Mutating a minibinder against a carboxymuconolactone decarboxylase family protein

A tryptophan is the landmark of the binding site on this target, a carboxymuconolactone decarboxylase family protein from Burkholderiaceae. Several side chains of an 83-residue minibinder gather around its ring, on a helical surface that is largely hydrophobic with some charged groups. All structures and binding changes here are computed predictions, and none has been confirmed by measurement.

Target sequence, possibly one domain of the protein: MRPRLAPRDRSLVTVSALVANGQVGQIPYHLNRAMDNGLTRDDASEVLTQLAFYAGWPNVFSAMPAFKDVFAKRS

Starting binder: SLEKAKKAGKSLVENPSKLFDVMADVAEEDDDDDDDEFTDEDLDEIENAMKEAAKKRGIPPRKEWPKEDKRIIKKLVKHALRQ

In silico complex, binder last:
Amino acid sequence: MRPRLAPRDRSLVTVSALVANGQVGQIPYHLNRAMDNGLTRDDASEVLTQLAFYAGWPNVFSAMPAFKDVFAKRS
Amino acid sequence: SLEKAKKAGKSLVENPSKLFDVMADVAEEDDDDDDDEFTDEDLDEIENAMKEAAKKRGIPPRKEWPKEDKRIIKKLVKHALRQ
């Protein structure tokens, strides 16, 4: 069995799934966990760009207020 | 102009931090403006430019972009052009 996913990677996978499903309410918790474990603001911005082309622009757009709020509270 | 709009769309894809900022601003706007500045054909050209930029970054785009995606891209590009 391969080693378990790093906490950063697990939280990032969770955030990506929440964005793709339109489950915005849970995004702040898991994004904060990912960032607590090393995901930078720049990394998160690149994640949303990636997701826009796979999960669709509407789901990413709906997620933006949550990302913005998390970023603002952590600066 | 269409050429400026295509460049703006490409720039957003090439610069994730810029794209994030534009998306954040547009998400806070209540934009009911429905002018005809860009035709459906214009939006297709902008989409293709953005898809090519995404492809160069290793992000193979979806084959189909639904109407909602086109609407959002229009908003993002219009906002970016105001900058």

Every mutation is made in the binder. Each mutant is built on and compared with the baseline, the best design so far.

If proline 60 to isoleucine is introduced, binding is predicted to improve greatly, and this mutant becomes the baseline. In a binder loop, Pro60 rests against target Tyr54, whereas Ile60 makes a backbone hydrogen bond to it. Proline has no backbone NH to donate, so the benefit may come from the main chain. It comes despite binder Trp65 losing touch with the landmark, target Trp57.

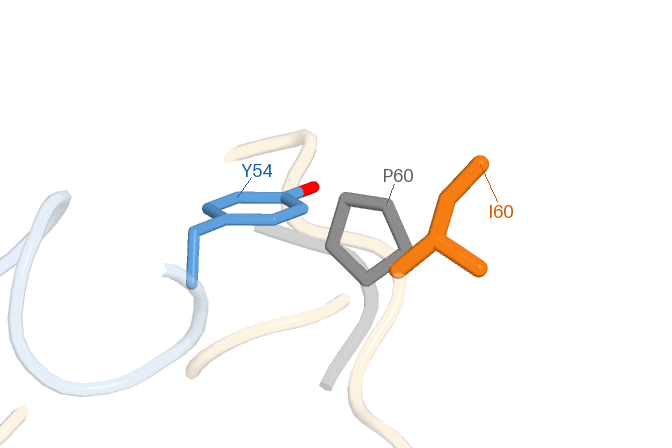
Proline 60 to isoleucine beside target Tyr54, with the old side chain gray, the new one orange and the target blue. In every panel, a dashed line is a polar contact in that particular model; the text counts only contacts that most of the models share.

As for valine 26 to isoleucine, isoleucine 60 to leucine and aspartate 69 to methionine, the mutant is predicted to bind far more loosely and is dropped. Ile26 still meets target Phe61, and Leu60 keeps the backbone bond. In helix 4, however, Met69 gives up aspartate's hydrogen bond to the backbone of target Trp57. That is a plausible cause, though the three mutations cannot be separated.

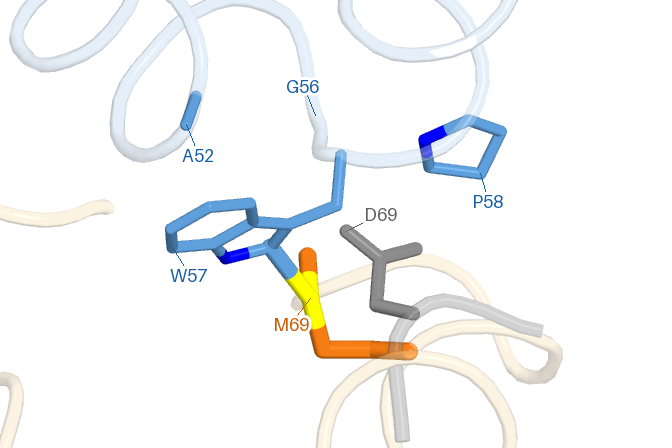
Aspartate 69 to methionine, with target Gly56, Trp57 and Pro58.

Together, phenylalanine 20 to methionine, aspartate 69 to phenylalanine and isoleucine 73 to leucine push predicted binding sharply downward, so the baseline stays. In helix 2, Met20 trades target Phe67 and Lys68 for Arg41 and Ser45, a more polar setting for a greasy side chain. Binder Phe69 loses the hydrogen bond to target Trp57, and Leu73 loses its hold on that ring. Any of these could contribute.

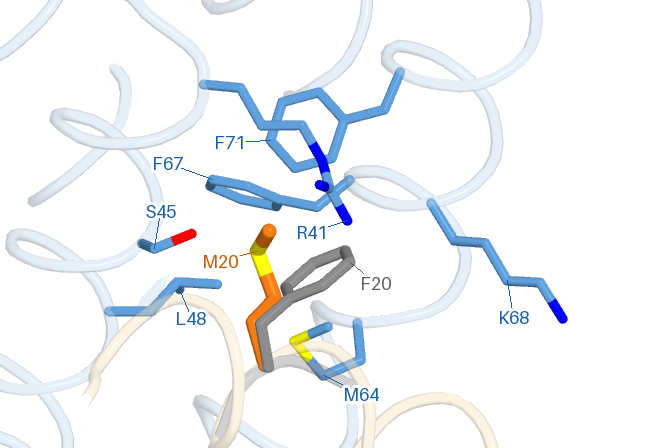
Phenylalanine 20 to methionine among target Arg41, Ser45, Leu48, Met64, Phe67, Lys68 and Phe71.

If isoleucine 73 to valine is introduced, binding is expected to improve, and the mutation is carried forward. The smaller side chain still touches target Trp57. Binder Trp65 regains that ring too, and binder Ala24 reaches target Met64 and Lys68. Removing one carbon while keeping the branch near the backbone may let the surfaces settle together.

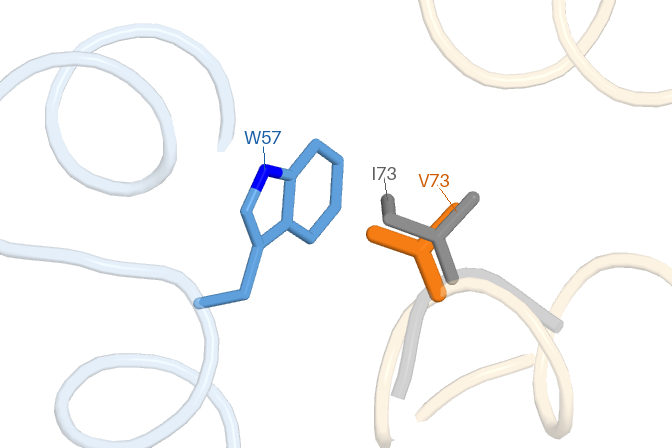
Isoleucine 73 to valine beside target Trp57.

With tryptophan 65 to phenylalanine, the binder is predicted to hold the target more loosely, so tryptophan stays. Either ring at this loop position lies against target Phe53 and Trp57, but the mutant loses a contact between binder Glu68 and target Pro58. The larger ring probably fills this aromatic corner better.

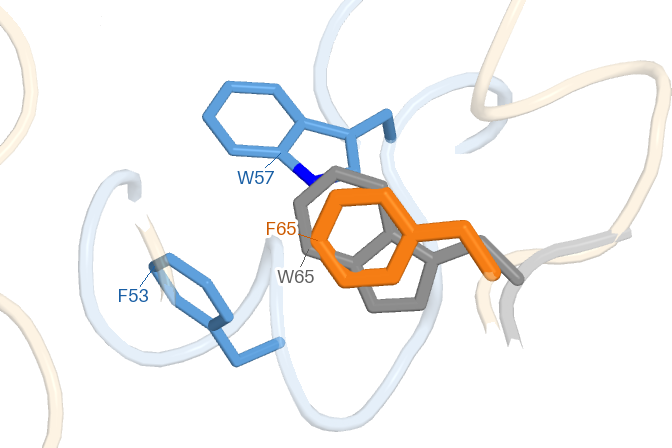
Tryptophan 65 to phenylalanine, with target Phe53 and Trp57.

Basically, isoleucine 72 to valine leaves predicted binding where it is, and the baseline stands. Both side chains reach from helix 4 to target Trp57, Pro58 and Phe61, which suggests that isoleucine's extra carbon adds little.

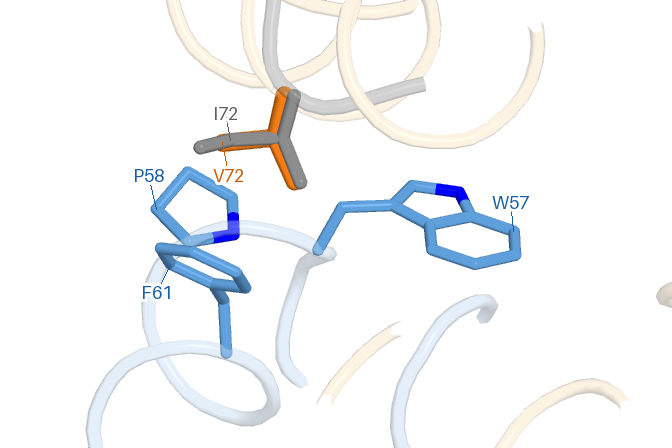
Isoleucine 72 to valine, with target Trp57, Pro58 and Phe61.

If glutamate 3 to lysine, serine 17 to asparagine and glutamate 29 to leucine are introduced, modelled binding improves, and all three join the baseline. In helix 2, Ser17 hydrogen bonds only to target Asp42, while Asn17 also bonds to Arg41 and Ser45. Its longer amide can both donate and accept, which suits this polar patch. Meanwhile, binder Asp21 loses a salt bridge to target Arg41, and binder Ala24 leaves target Lys68. Positions 3 and 29 make no lasting contact with the target, so Asn17 is the tempting explanation, but this mutant does not isolate it.

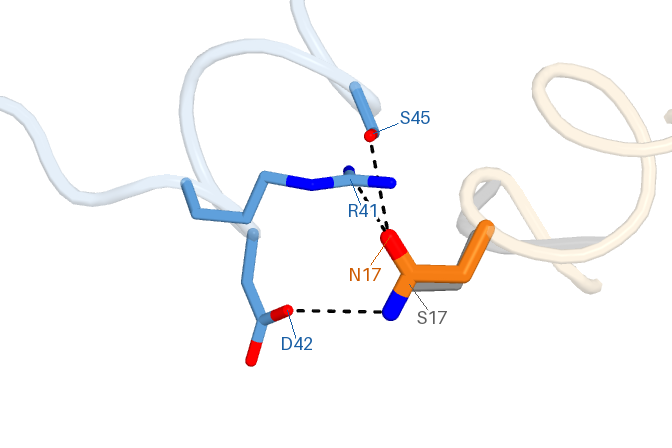
Serine 17 to asparagine, with target Arg41, Asp42 and Ser45.

As for isoleucine 59 to alanine, the mutant is predicted to bind much more loosely and is set aside. From the binder loop, Ile59 nestles against target Gln50, Phe53 and Tyr54. Alanine only grazes target Pro58, and the binder shifts on the target. Hydrophobic bulk here appears to anchor the whole arrangement.

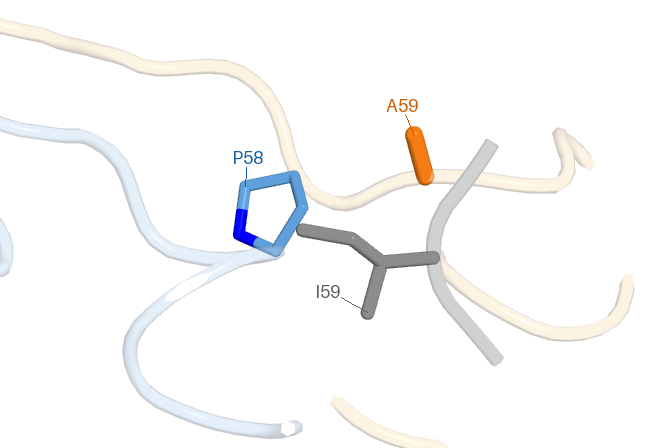
Isoleucine 59 to alanine near target Pro58, with the old binder laid onto the new pose.

Combined, aspartate 69 to phenylalanine, arginine 71 to histidine and valine 73 to leucine drive computed binding far downward, and none is kept. Within helix 4, Phe69 again forfeits the hydrogen bond to target Trp57 and the contact with Pro58, while Leu73 again finds no stable partner. Position 71 has none before or after. A new contact between binder Leu76 and target Phe61 evidently does not compensate, though the blame cannot be divided.

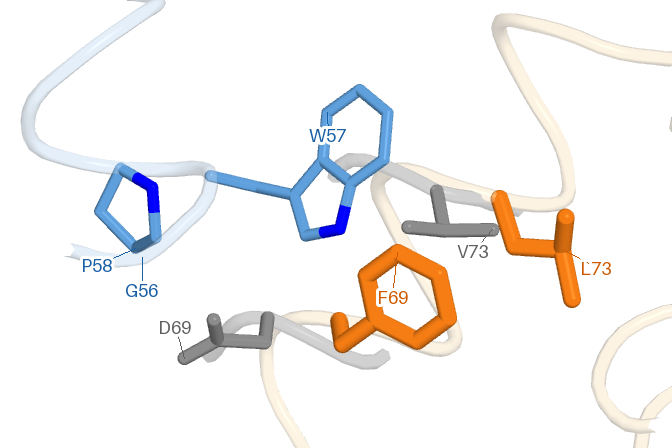
Aspartate 69 to phenylalanine and valine 73 to leucine, with target Gly56, Trp57 and Pro58.

If alanine 24 to leucine is introduced, binding is expected to stay about the same, and alanine remains. Leucine keeps this helix 2 position on target Met64 and extends to Lys68. There seems to be room for it, but leaning on a flexible lysine may be worth little.

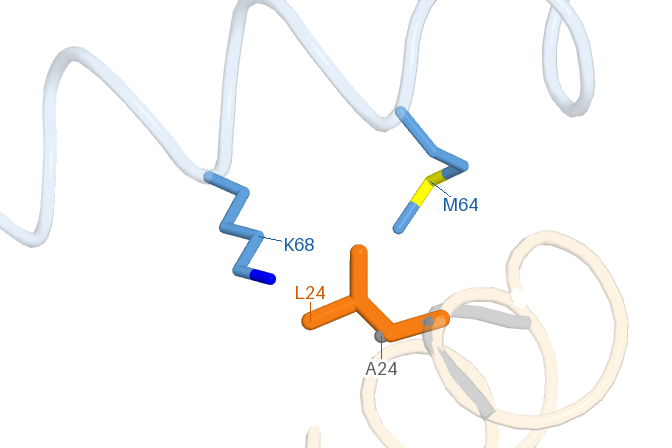
Alanine 24 to leucine, with target Met64 and Lys68.

With methionine 23 to tyrosine, the predicted grip is looser, so the baseline holds. Met23, in helix 2, lies on target Val60 and Phe61. Tyrosine keeps Phe61 but leaves Val60 for Met64 and Pro65, while binder Pro16 and Ala24 part from target Thr49 and Met64, respectively. A rigid ring probably cannot follow the surface as flexible methionine does.

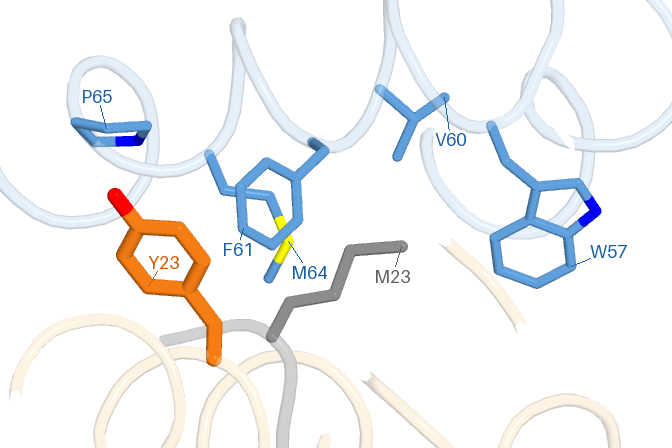
Methionine 23 to tyrosine, with target Val60, Phe61, Met64 and Pro65.

In effect, leucine 76 to isoleucine moves predicted binding neither way, and it is not adopted. Both isomers touch target Trp57 from helix 4. Binder Asp21 regains its salt bridge to target Arg41, while binder Met23 and Ala24 lose target Phe61 and Met64, changes that may roughly cancel.

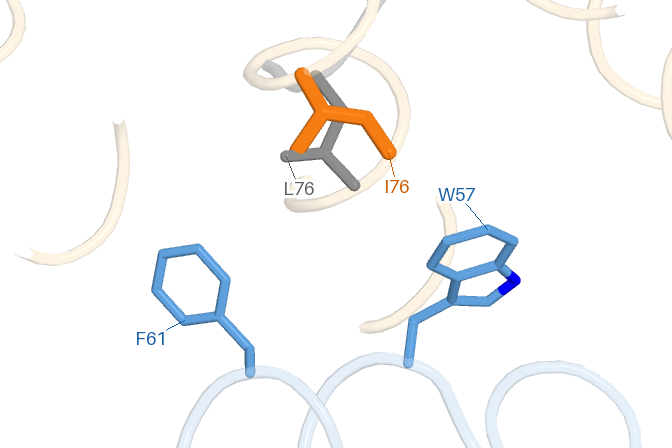
Leucine 76 to isoleucine, with target Trp57 and Phe61.

If phenylalanine 20 to isoleucine, arginine 62 to isoleucine and aspartate 69 to valine are introduced, binding is predicted to weaken greatly, and the mutant is discarded. It cannot be placed reliably on the target, so its contacts are unknown. In the baseline, Phe20 fills a patch that includes target Leu48, Met64, Phe67 and Phe71, Asp69 bonds to the target backbone, and loop residue Arg62 only skims the surface. Losing the ring and the hydrogen bond together may remove too much support.

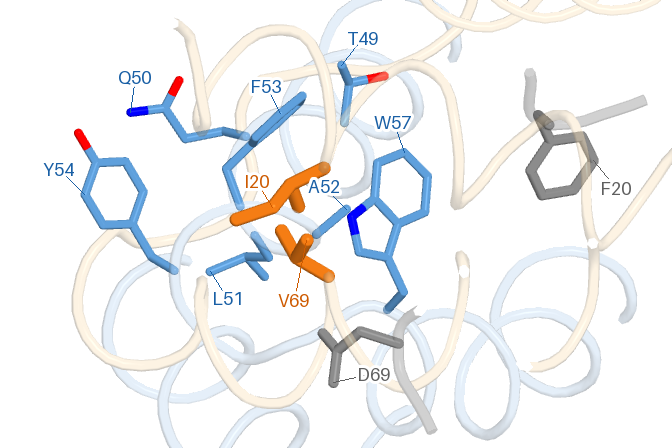
Phenylalanine 20 to isoleucine and aspartate 69 to valine, laid onto the baseline's pose, with target Thr49 through Tyr54 and Trp57.

As for methionine 50 to tryptophan, modelled binding is far looser, and methionine stays. Both residues meet target Trp57 from helix 3, but binder Trp65 now loses that ring, and Pro16 and Ala24 lose contacts too. Binder Arg62 gains a hydrogen bond to the backbone of target Phe53, and binder Leu76 reaches target Phe61. Crowding by the bulky new ring may outweigh those gains.

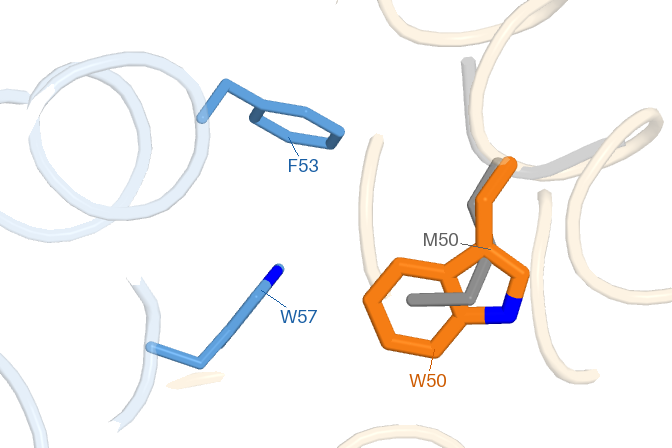
Methionine 50 to tryptophan, with target Phe53 and Trp57.

Together, asparagine 17 to serine, isoleucine 60 to aspartate and valine 73 to isoleucine push predicted binding downward, leaving the baseline in place. Ser17 bonds to target Asp42 but no longer to Arg41 or Ser45. Asp60 keeps the backbone bond to target Tyr54, and Ile73 still touches target Trp57. Undoing two adopted mutations could explain the decline, so aspartate's own effect is unclear.

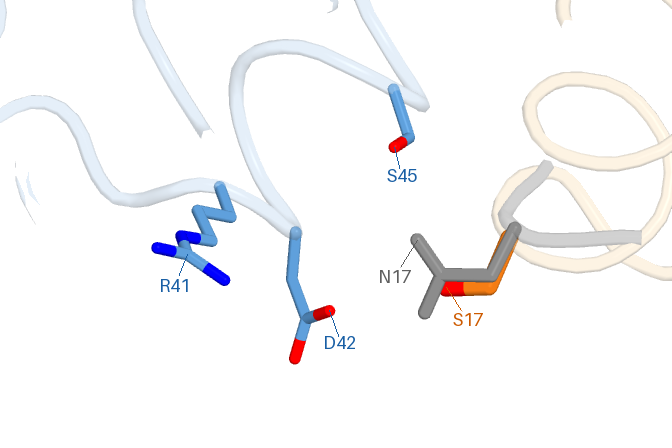
Asparagine 17 to serine, with target Arg41, Asp42 and Ser45.

If arginine 57 to lysine is introduced, computed binding stays about the same, and arginine is retained. Binder Arg57, in helix 3, forms a salt bridge with target Glu46. Lysine merely brushes target Thr49, which binder Pro16 no longer reaches. The bridge seems to add little, perhaps because water competes for the charges.

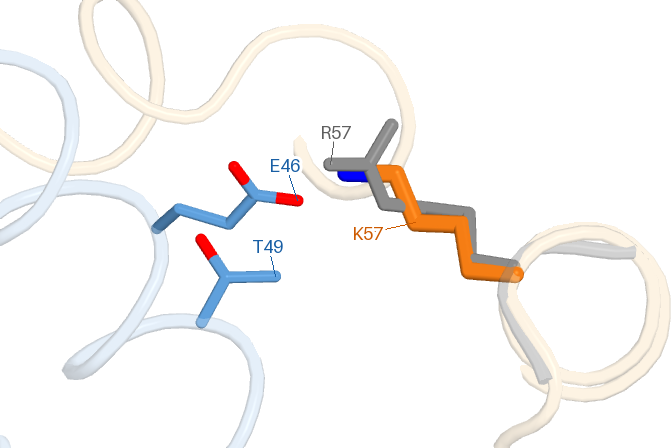
Arginine 57 to lysine, with target Glu46 and Thr49.

The best design overall carries glutamate 3 to lysine, serine 17 to asparagine, glutamate 29 to leucine, proline 60 to isoleucine and isoleucine 73 to valine. It is predicted to bind far better than the starting binder, and its interface is modelled with confidence.

Final binder: SLKKAKKAGKSLVENPNKLFDVMADVAELDDDDDDDEFTDEDLDEIENAMKEAAKKRGIIPRKEWPKEDKRIVKKLVKHALRQ

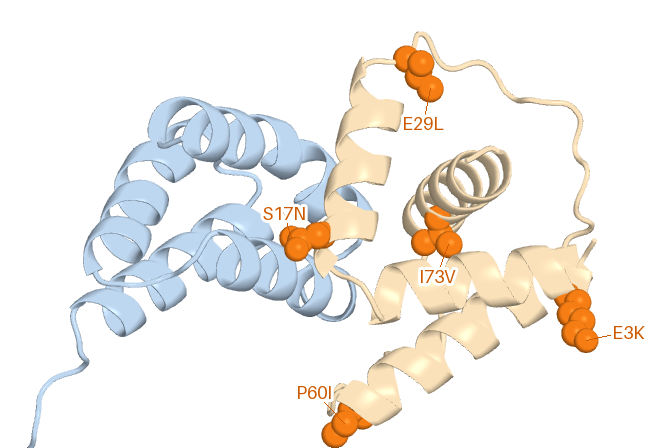
The final complex, with the target pale blue, the binder pale orange and side chains that differ from the start as orange spheres.

The predictions favor a binder that surrounds target Trp57 with well-fitted hydrophobic side chains: methionine at 50, tryptophan at 65 and valine at 73, with some latitude at 72 and 76. In the loop, they favor bulky Ile59 against target Phe53 and Tyr54, followed by a residue such as Ile60 whose backbone can hydrogen bond. In helix 2, they favor flexible Met23 and, on evidence from combined mutations only, aromatic Phe20 on the hydrophobic patch and Asn17 on the polar one.

They argue against alanine at binder position 59, proline at 60, and large rings at 23 or 50. Hydrophobic replacements for Asp69 and leucine at 73 also look best avoided, since every mutant carrying one fares far worse, although neither is tried alone.